# Reshaping a nanobody against a bacterial PIN-family toxin

The target was the PIN-family toxin of a bacterial toxin-antitoxin system: MGKETKEGLRVVLDTNVFVSALLFRGETAKLVRWWQEGKIVPVVTGETYDELVTALKYPKFKLSAEESKAVMNEEVLPYIDVIEVTHPVKGTSPDPDDDKFLSCAVSGKTTYLVTGDKGLLSLGQYRGLRITGVREFIEKMEKK

The starting binder was this nanobody: EVQLVESGGGLVQAGGSLRLSCVASGITDSLYFMAWYRQPPGNERDWVATILPSSVIYADSVKGRFTVSRDNAKNTLYLQMNSLEPEDTATYYCWDRRRSIWGQGTLVTVSS

Modelled complex:
Amino acid sequence: MGKETKEGLRVVLDTNVFVSALLFRGETAKLVRWWQEGKIVPVVTGETYDELVTALKYPKFKLSAEESKAVMNEEVLPYIDVIEVTHPVKGTSPDPDDDKFLSCAVSGKTTYLVTGDKGLLSLGQYRGLRITGVREFIEKMEKK
Amino acid sequence: EVQLVESGGGLVQAGGSLRLSCVASGITDSLYFMAWYRQPPGNERDWVATILPSSVIYADSVKGRFTVSRDNAKNTLYLQMNSLEPEDTATYYCWDRRRSIWGQGTLVTVSS
Repeated sequence: MGKETKEGLRVVLDTNVFVSALLFRGETAKLVRWWQEGKIVPVVTGETYDELVTALKYPKFKLSAEESKAVMNEEVLPYIDVIEVTHPVKGTSPDPDDDKFLSCAVSGKTTYLVTGDKGLLSLGQYRGLRITGVREFIEKMEKK
Repeated sequence: EVQLVESGGGLVQAGGSLRLSCVASGITDSLYFMAWYRQPPGNERDWVATILPSSVIYADSVKGRFTVSRDNAKNTLYLQMNSLEPEDTATYYCWDRRRSIWGQGTLVTVSS
């Protein structure tokens, strides 16, 4: 007997949205509370996970190696779904570096890609995936 | 203009508890993304805990024993230290990461 209850809404967060949720005050921080509560499930691939790990080490965030490791181990890893790219996407976004998020979203059968990137936002929708900004996503979640 | 002042340090027996305070003056939103560090005698400063907007992360050595909380109305960050051990003896500092400002420190001595 498979599960009858969804474990949460499957979403892809671009790296900047992910970092903003983890490290900065504001509405984006609500995403952390929602994945802690199981309301959303962030989906990542090895590539997008590695990009997040790298971003947390940027000197401007002033995290020690021990701190950045603790963030990943305590606030990210227990809540994410790590998937393999089964449906690669290439040449679709205006910035090729953003195709990894589309590949993740399509392969992970996600409902939303949440991003502040204008290039990704300009796509609007891609094969049933909704590409949206943080404020719009939060408003949709809070209407439920 | 921005100052961090730690207090609440003192002498406590092993197994005891102590609550440290860090009052941040001159700012109203710096309580987010702040950290506690400690410097044992003769040693470097060690990370203790960091406040994130929606969570707190802790060093392994204090996890389960120490708890960080905040009172935004008083611009005060707290470190509740329980089950204290002699190795917790150190000068405890709060740190405003965004402004790279340290407090003066408060000494905690845990006796056996």

The site combined hydrophobic Leu23 and Phe24, basic Arg25 and Lys62, and a helix bearing acidic Glu66, Glu67, Glu74 and Glu75. Both chains were numbered sequentially, without an antibody numbering scheme. All structures and binding changes were computed, and none was measured at the bench.

## S54Y/R98Q

In the binder's CDR2, Ser54 hydrogen-bonded to target Ala29 and Arg33 and touched Val32; in its CDR3, Arg98 only grazed the toxin. As I read the prediction, S54Y/R98Q was a gain for binding, and it became the working design. The new Tyr54 lay against target Arg33, and Gln98 hydrogen-bonded to target Arg25. Removing a positive charge near that arginine may have helped, but the two effects were inseparable.

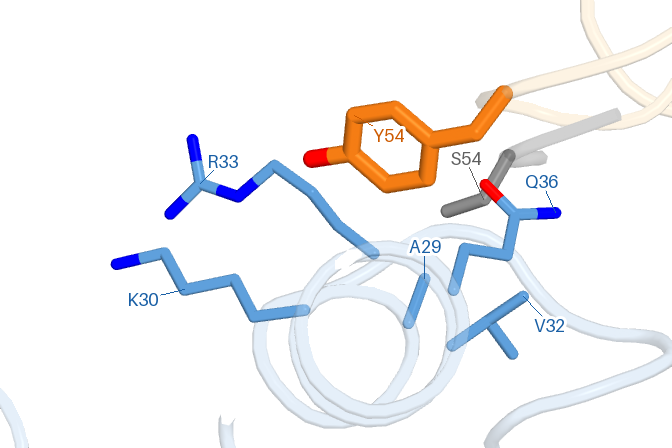
S54Y is shown with the old side chain gray, the new orange, and target residues including Val32 and Arg33 blue. Dashes in these pictures mark polar contacts in a single prediction; some don't hold up in repeat predictions, and the text doesn't count them.

## F33D/S55R

The binder's CDR1 Phe33 rested on target Leu23, Phe24 and Arg25, while its Ser55 hydrogen-bonded to target Glu75. With F33D/S55R in place, the binder was predicted to underperform the working design. Arg55 formed salt bridges with target Glu74 and Glu75, but Asp33 made little contact, and its charge probably suited the hydrophobic patch poorly.

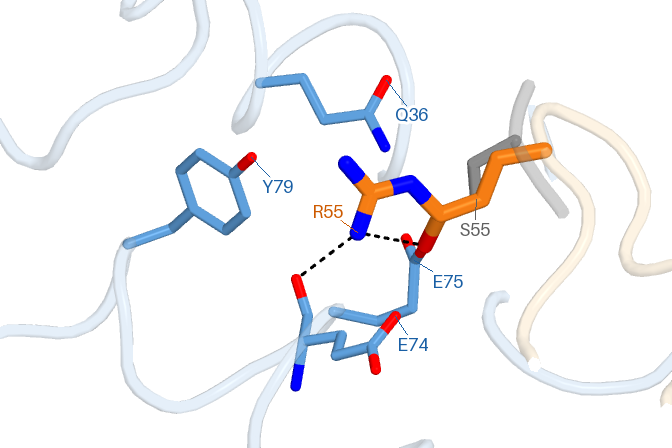
S55R is shown with target Glu74 and Glu75.

## A59R/R99S

Binder Ala59 scarcely reached target Glu66, and binder Arg99 sat near the likewise positive target Arg25. With A59R/R99S, modelled binding appeared enhanced, and both substitutions were kept. Arg59 formed a salt bridge with target Glu66, while Ser99 made no lasting contact. Added attraction, relieved repulsion or both could explain the gain.

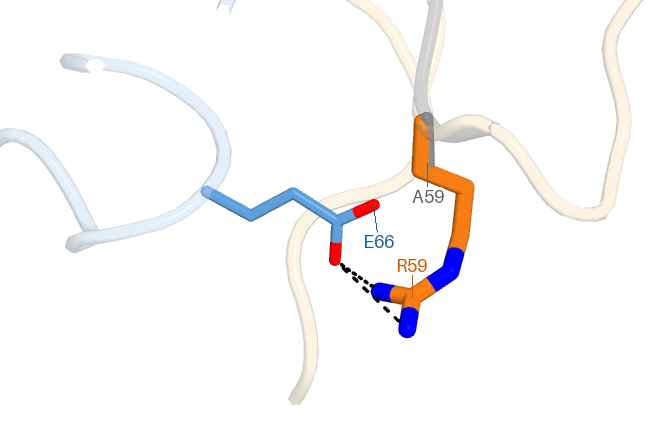
A59R is shown with target Glu66.

## F33P/R97S

Binder Phe33 covered target Leu22 through Arg25, while binder Arg97 bonded to the target's Phe61 backbone and paired with its Glu67. F33P/R97S probably impaired binding severely, the prediction suggested. Pro33 touched only target Phe24, and Ser97 offered a backbone hydrogen bond to target Lys62. The lost salt bridge and proline's constrained backbone were both plausible causes.

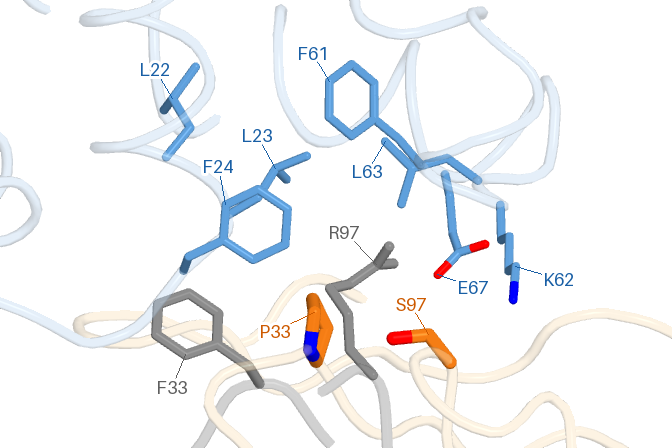
F33P/R97S is shown with target Phe24, Lys62 and Glu67.

## F33P/R97N

The same binder residues, Phe33 on the hydrophobic patch and Arg97 at target Phe61 and Glu67, became proline and asparagine. Under F33P/R97N, predicted binding was far worse. Pro33 touched target Leu23, and Asn97 kept the bond to target Phe61 but lacked the salt bridge. That bond was apparently insufficient, at least alongside proline.

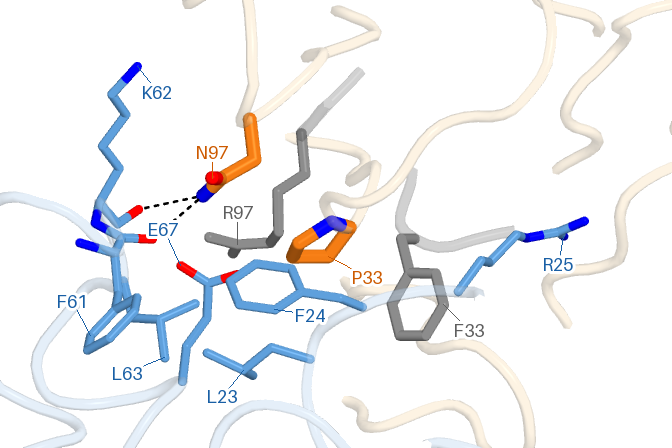
F33P/R97N is shown with target Leu23, Phe61 and Glu67.

## L52E/R59S

In the binder's CDR2, Leu52 leaned on target Glu75 and Arg59 paired with target Glu66. To my eye, L52E/R59S was a large loss for predicted binding. Glu52 still lay against target Glu75, placing acid beside acid, and Ser59 hardly reached target Glu66. Both substitutions probably worsened the charge match with this helix.

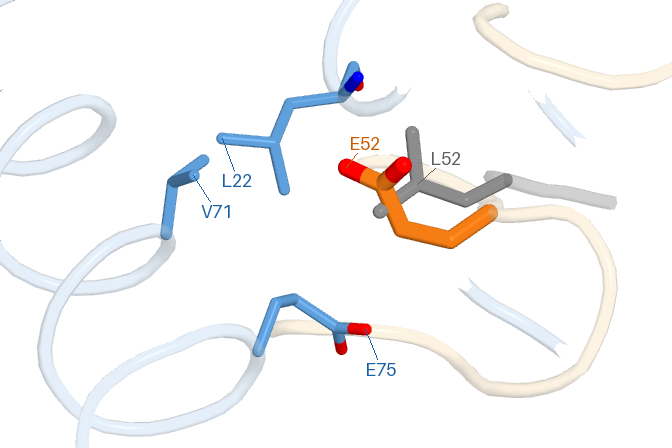
L52E is shown with target Leu22, Val71 and Glu75.

## F33S/Q98E

Binder Phe33 still covered target Leu22 through Arg25, and binder Gln98 hydrogen-bonded to that arginine. With F33S/Q98E, the binder outperformed the working design in the prediction and replaced it. Ser33 hydrogen-bonded to the target's Leu23 backbone. Glu98 touched target Phe24 and held target Arg25 through a salt bridge and a bond to its backbone. Together, these polar contacts may have outweighed the lost aromatic packing.

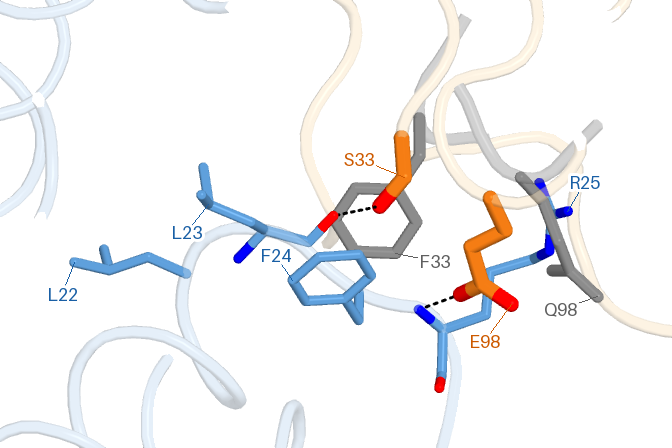
F33S/Q98E is shown with target Leu23, Phe24 and Arg25.

## Y32F/I57L

Binder Tyr32 lay against target Arg25 and hydrogen-bonded to it and Gly26; binder Ile57 touched target Ala70, Val71 and Glu74. In the presence of Y32F/I57L, computed binding appeared essentially unaffected, so the working design stayed. Phe32 kept only its backbone bond to target Arg25, while Leu57 preserved the helix contacts, as might be expected of a similar hydrophobic side chain.

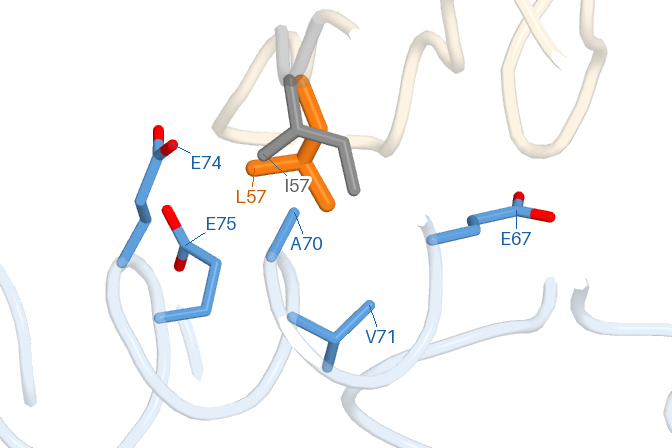
I57L is shown with target Ala70, Val71 and Glu74.

## S33F/Y54S

Binder Ser33 bonded to the target's Leu23 backbone, and binder Tyr54 rested on target Ala29, Val32 and Arg33. S33F/Y54S was predicted to impair binding greatly. Phe33 regained broad packing without serine's hydrogen bond, while Ser54 bonded to target Gln36. Covering more of the hydrophobic patch evidently did not repay what was lost.

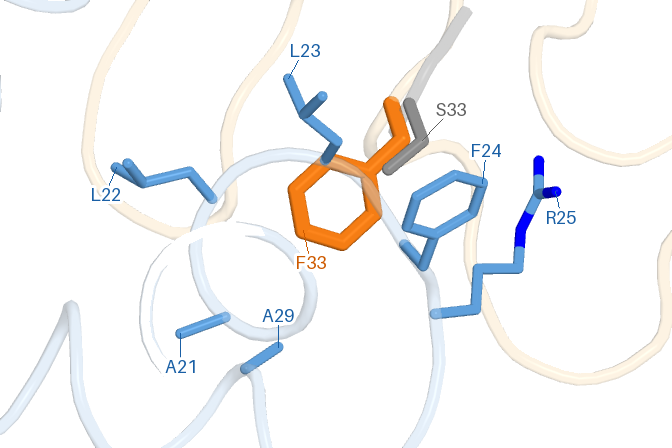
S33F is shown with target Leu22, Leu23, Phe24 and Arg25.

## Y32F/T50Y

Binder Tyr32 engaged target Arg25 and Gly26, and binder Thr50 hydrogen-bonded to target Glu67. Under Y32F/T50Y, modelled binding was much worse. Phe32 touched target Arg25 and Ala29; Tyr50 bonded to the target's Leu23 backbone and merely touched its Glu67. Since Y32F had been tolerated earlier, I suspected the added bulk or lost bond at position 50.

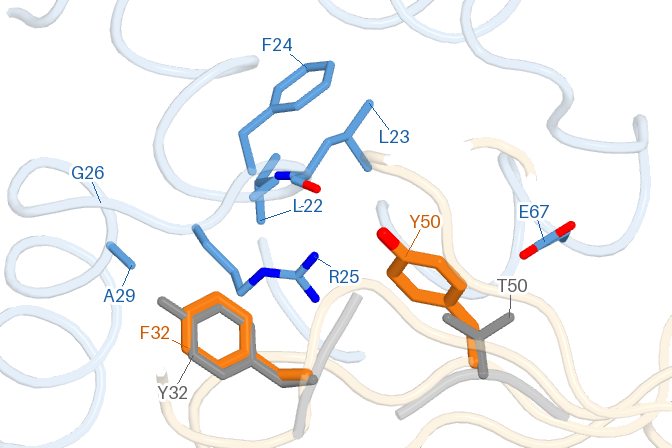
Y32F/T50Y is shown with target Leu23, Arg25 and Glu67.

## Y54S/E98R

Binder Tyr54 lay on the target helix around Val32, and binder Glu98 paired with target Arg25. The way I saw it, Y54S/E98R was a non-event for predicted binding, and it was not kept. Ser54 hydrogen-bonded to target Ala29, Arg33 and Gln36, and Arg98's backbone bonded to target Lys62. Neither replaced residue seemed essential, which pointed toward Phe33 as the trouble in S33F/Y54S.

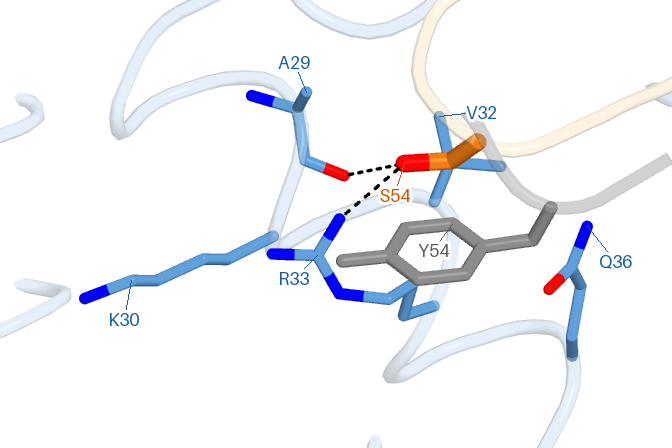
Y54S is shown with target Ala29, Val32, Arg33 and Gln36.

## S33K/S100N

The binder's Ser33 and Ser100 hydrogen-bonded to target Leu23 and Lys62, respectively. With S33K/S100N, the binder fell far below the working design in predicted binding. Lys33 touched target Phe24, and Asn100 found no stable partner. Both bonds vanished, and a lysine near target Arg25 may have added repulsion.

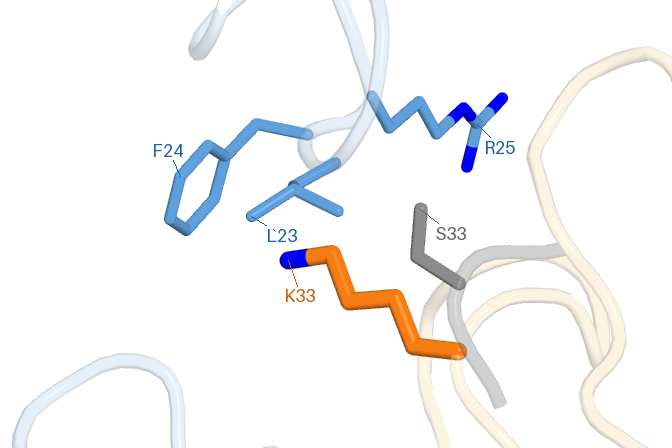
S33K is shown with target Leu23, Phe24 and Arg25.

## D29W/Y32I

In the binder's CDR1, Asp29 only brushed target Arg25, whereas Tyr32 engaged both it and target Gly26. With D29W/Y32I, computed binding appeared diminished. Trp29 made no persistent contact, and Ile32 scarcely reached target Arg25. A branched side chain perhaps fitted against that arginine less well than a flat ring.

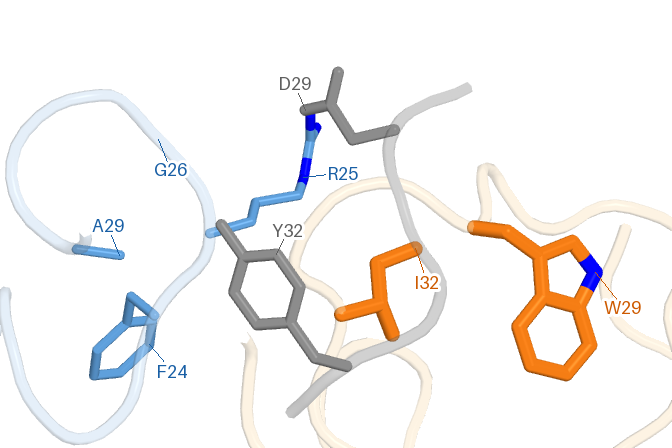
D29W/Y32I is shown with target Arg25 and Gly26.

## S33L/R59L

Binder Ser33 bonded to target Leu23, and binder Arg59 paired with target Glu66. S33L/R59L probably weakened binding, going by the prediction. Leu33 lay on target Leu23, Phe24 and Arg25, and Leu59 on target Glu66. Nonpolar contact seemed a poor exchange for a hydrogen bond and a salt bridge.

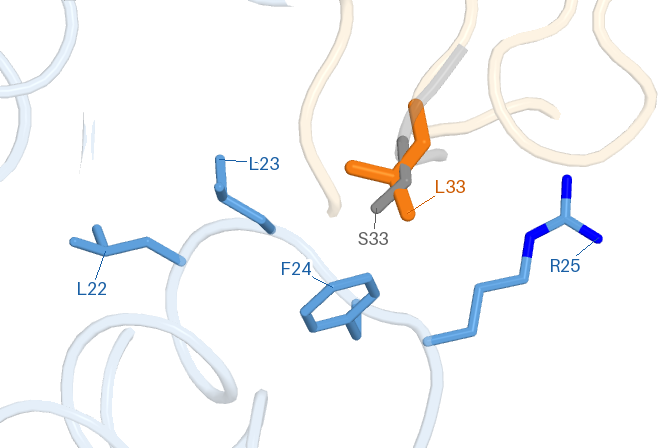
S33L is shown with target Leu23, Phe24 and Arg25.

## P53T/S55A

Binder Pro53 touched target Ala29, and binder Ser55 hydrogen-bonded to target Glu75. Under P53T/S55A, predicted binding was about the same, and the working design stood. Thr53 and Ala55 touched the same respective partners, suggesting that the serine's hydrogen bond was dispensable.

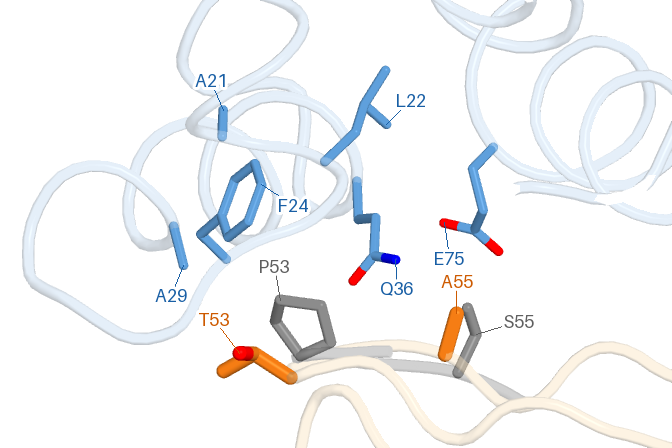
P53T/S55A is shown with target Ala29 and Glu75.

## S33N/I57L

Binder Ser33 held the target's Leu23 backbone, while binder Ile57 rested on the acidic helix. I read S33N/I57L as a loss for modelled binding. Asn33 and Leu57 retained those interactions, so the contacts offered no explanation. The earlier tolerance of I57L cast suspicion on asparagine, perhaps for its size.

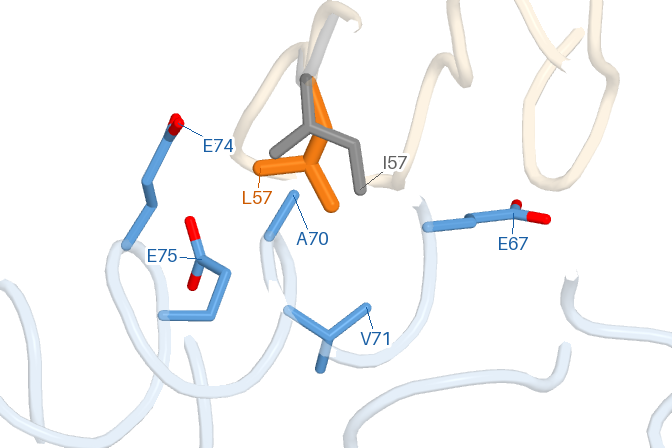
I57L is shown with target Ala70, Val71 and Glu74.

## Y32W/S55P

Binder Tyr32 hydrogen-bonded to target Arg25 and Gly26, and binder Ser55 to target Glu75. With Y32W/S55P, the binder was expected to underperform the working design. Trp32 touched target Arg25 and Pro55 touched target Val32 and Glu75, but neither hydrogen-bonded. Binder Glu98 also lost its salt bridge, so the larger ring may have disturbed the arrangement around target Arg25.

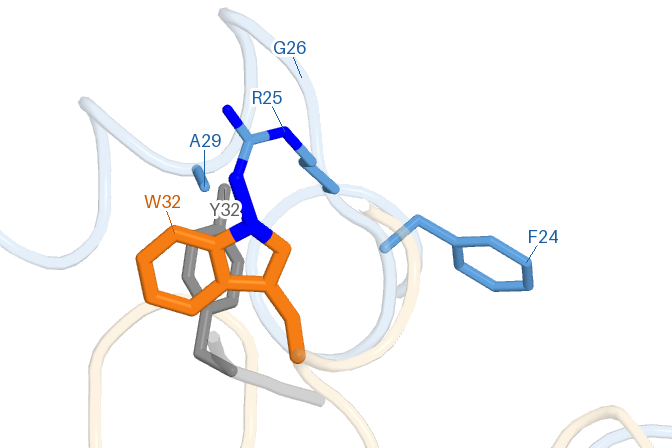
Y32W is shown with target Arg25 and Gly26.

## What this target wanted

The best design carried F33S/S54Y/A59R/R98E/R99S and was predicted to bind far better than the start, with a confidently modelled interface: EVQLVESGGGLVQAGGSLRLSCVASGITDSLYSMAWYRQPPGNERDWVATILPYSVIYRDSVKGRFTVSRDNAKNTLYLQMNSLEPEDTATYYCWDRESSIWGQGTLVTVSS

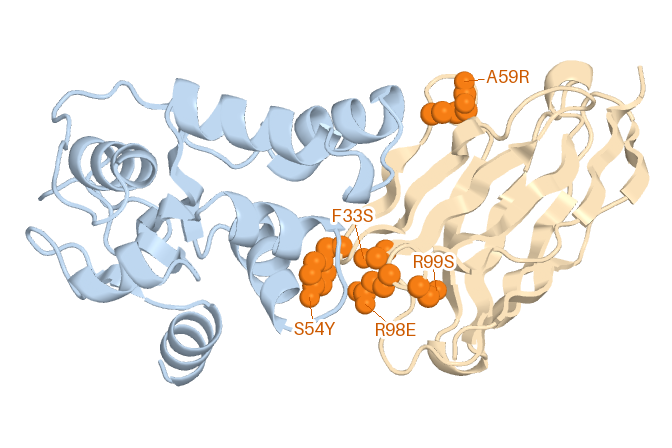
The final complex is shown with the target pale blue, the binder pale orange and the changed side chains as orange spheres.

Because substitutions came in pairs, each position's role remained an inference. Along the acidic helix, the predictions favored binder arginines at 59 and 97, facing target Glu66 and Glu67, a small hydrogen-bonding Thr50, and hydrophobic side chains at 52 and 57.

Around target Leu23 and Arg25, they favored a small serine at binder position 33 to reach the target's backbone, tyrosine or phenylalanine at 32, and an uncharged residue at 99. Binder Glu98 complemented target Arg25 but appeared replaceable, as did the binder's residues 53 to 55, while its Ser100 supplied a bond to target Lys62.

The predictions disfavored designs with proline or larger side chains at binder position 33, bulk at 50, an acid at 52, or the loss of Arg59 or Arg97.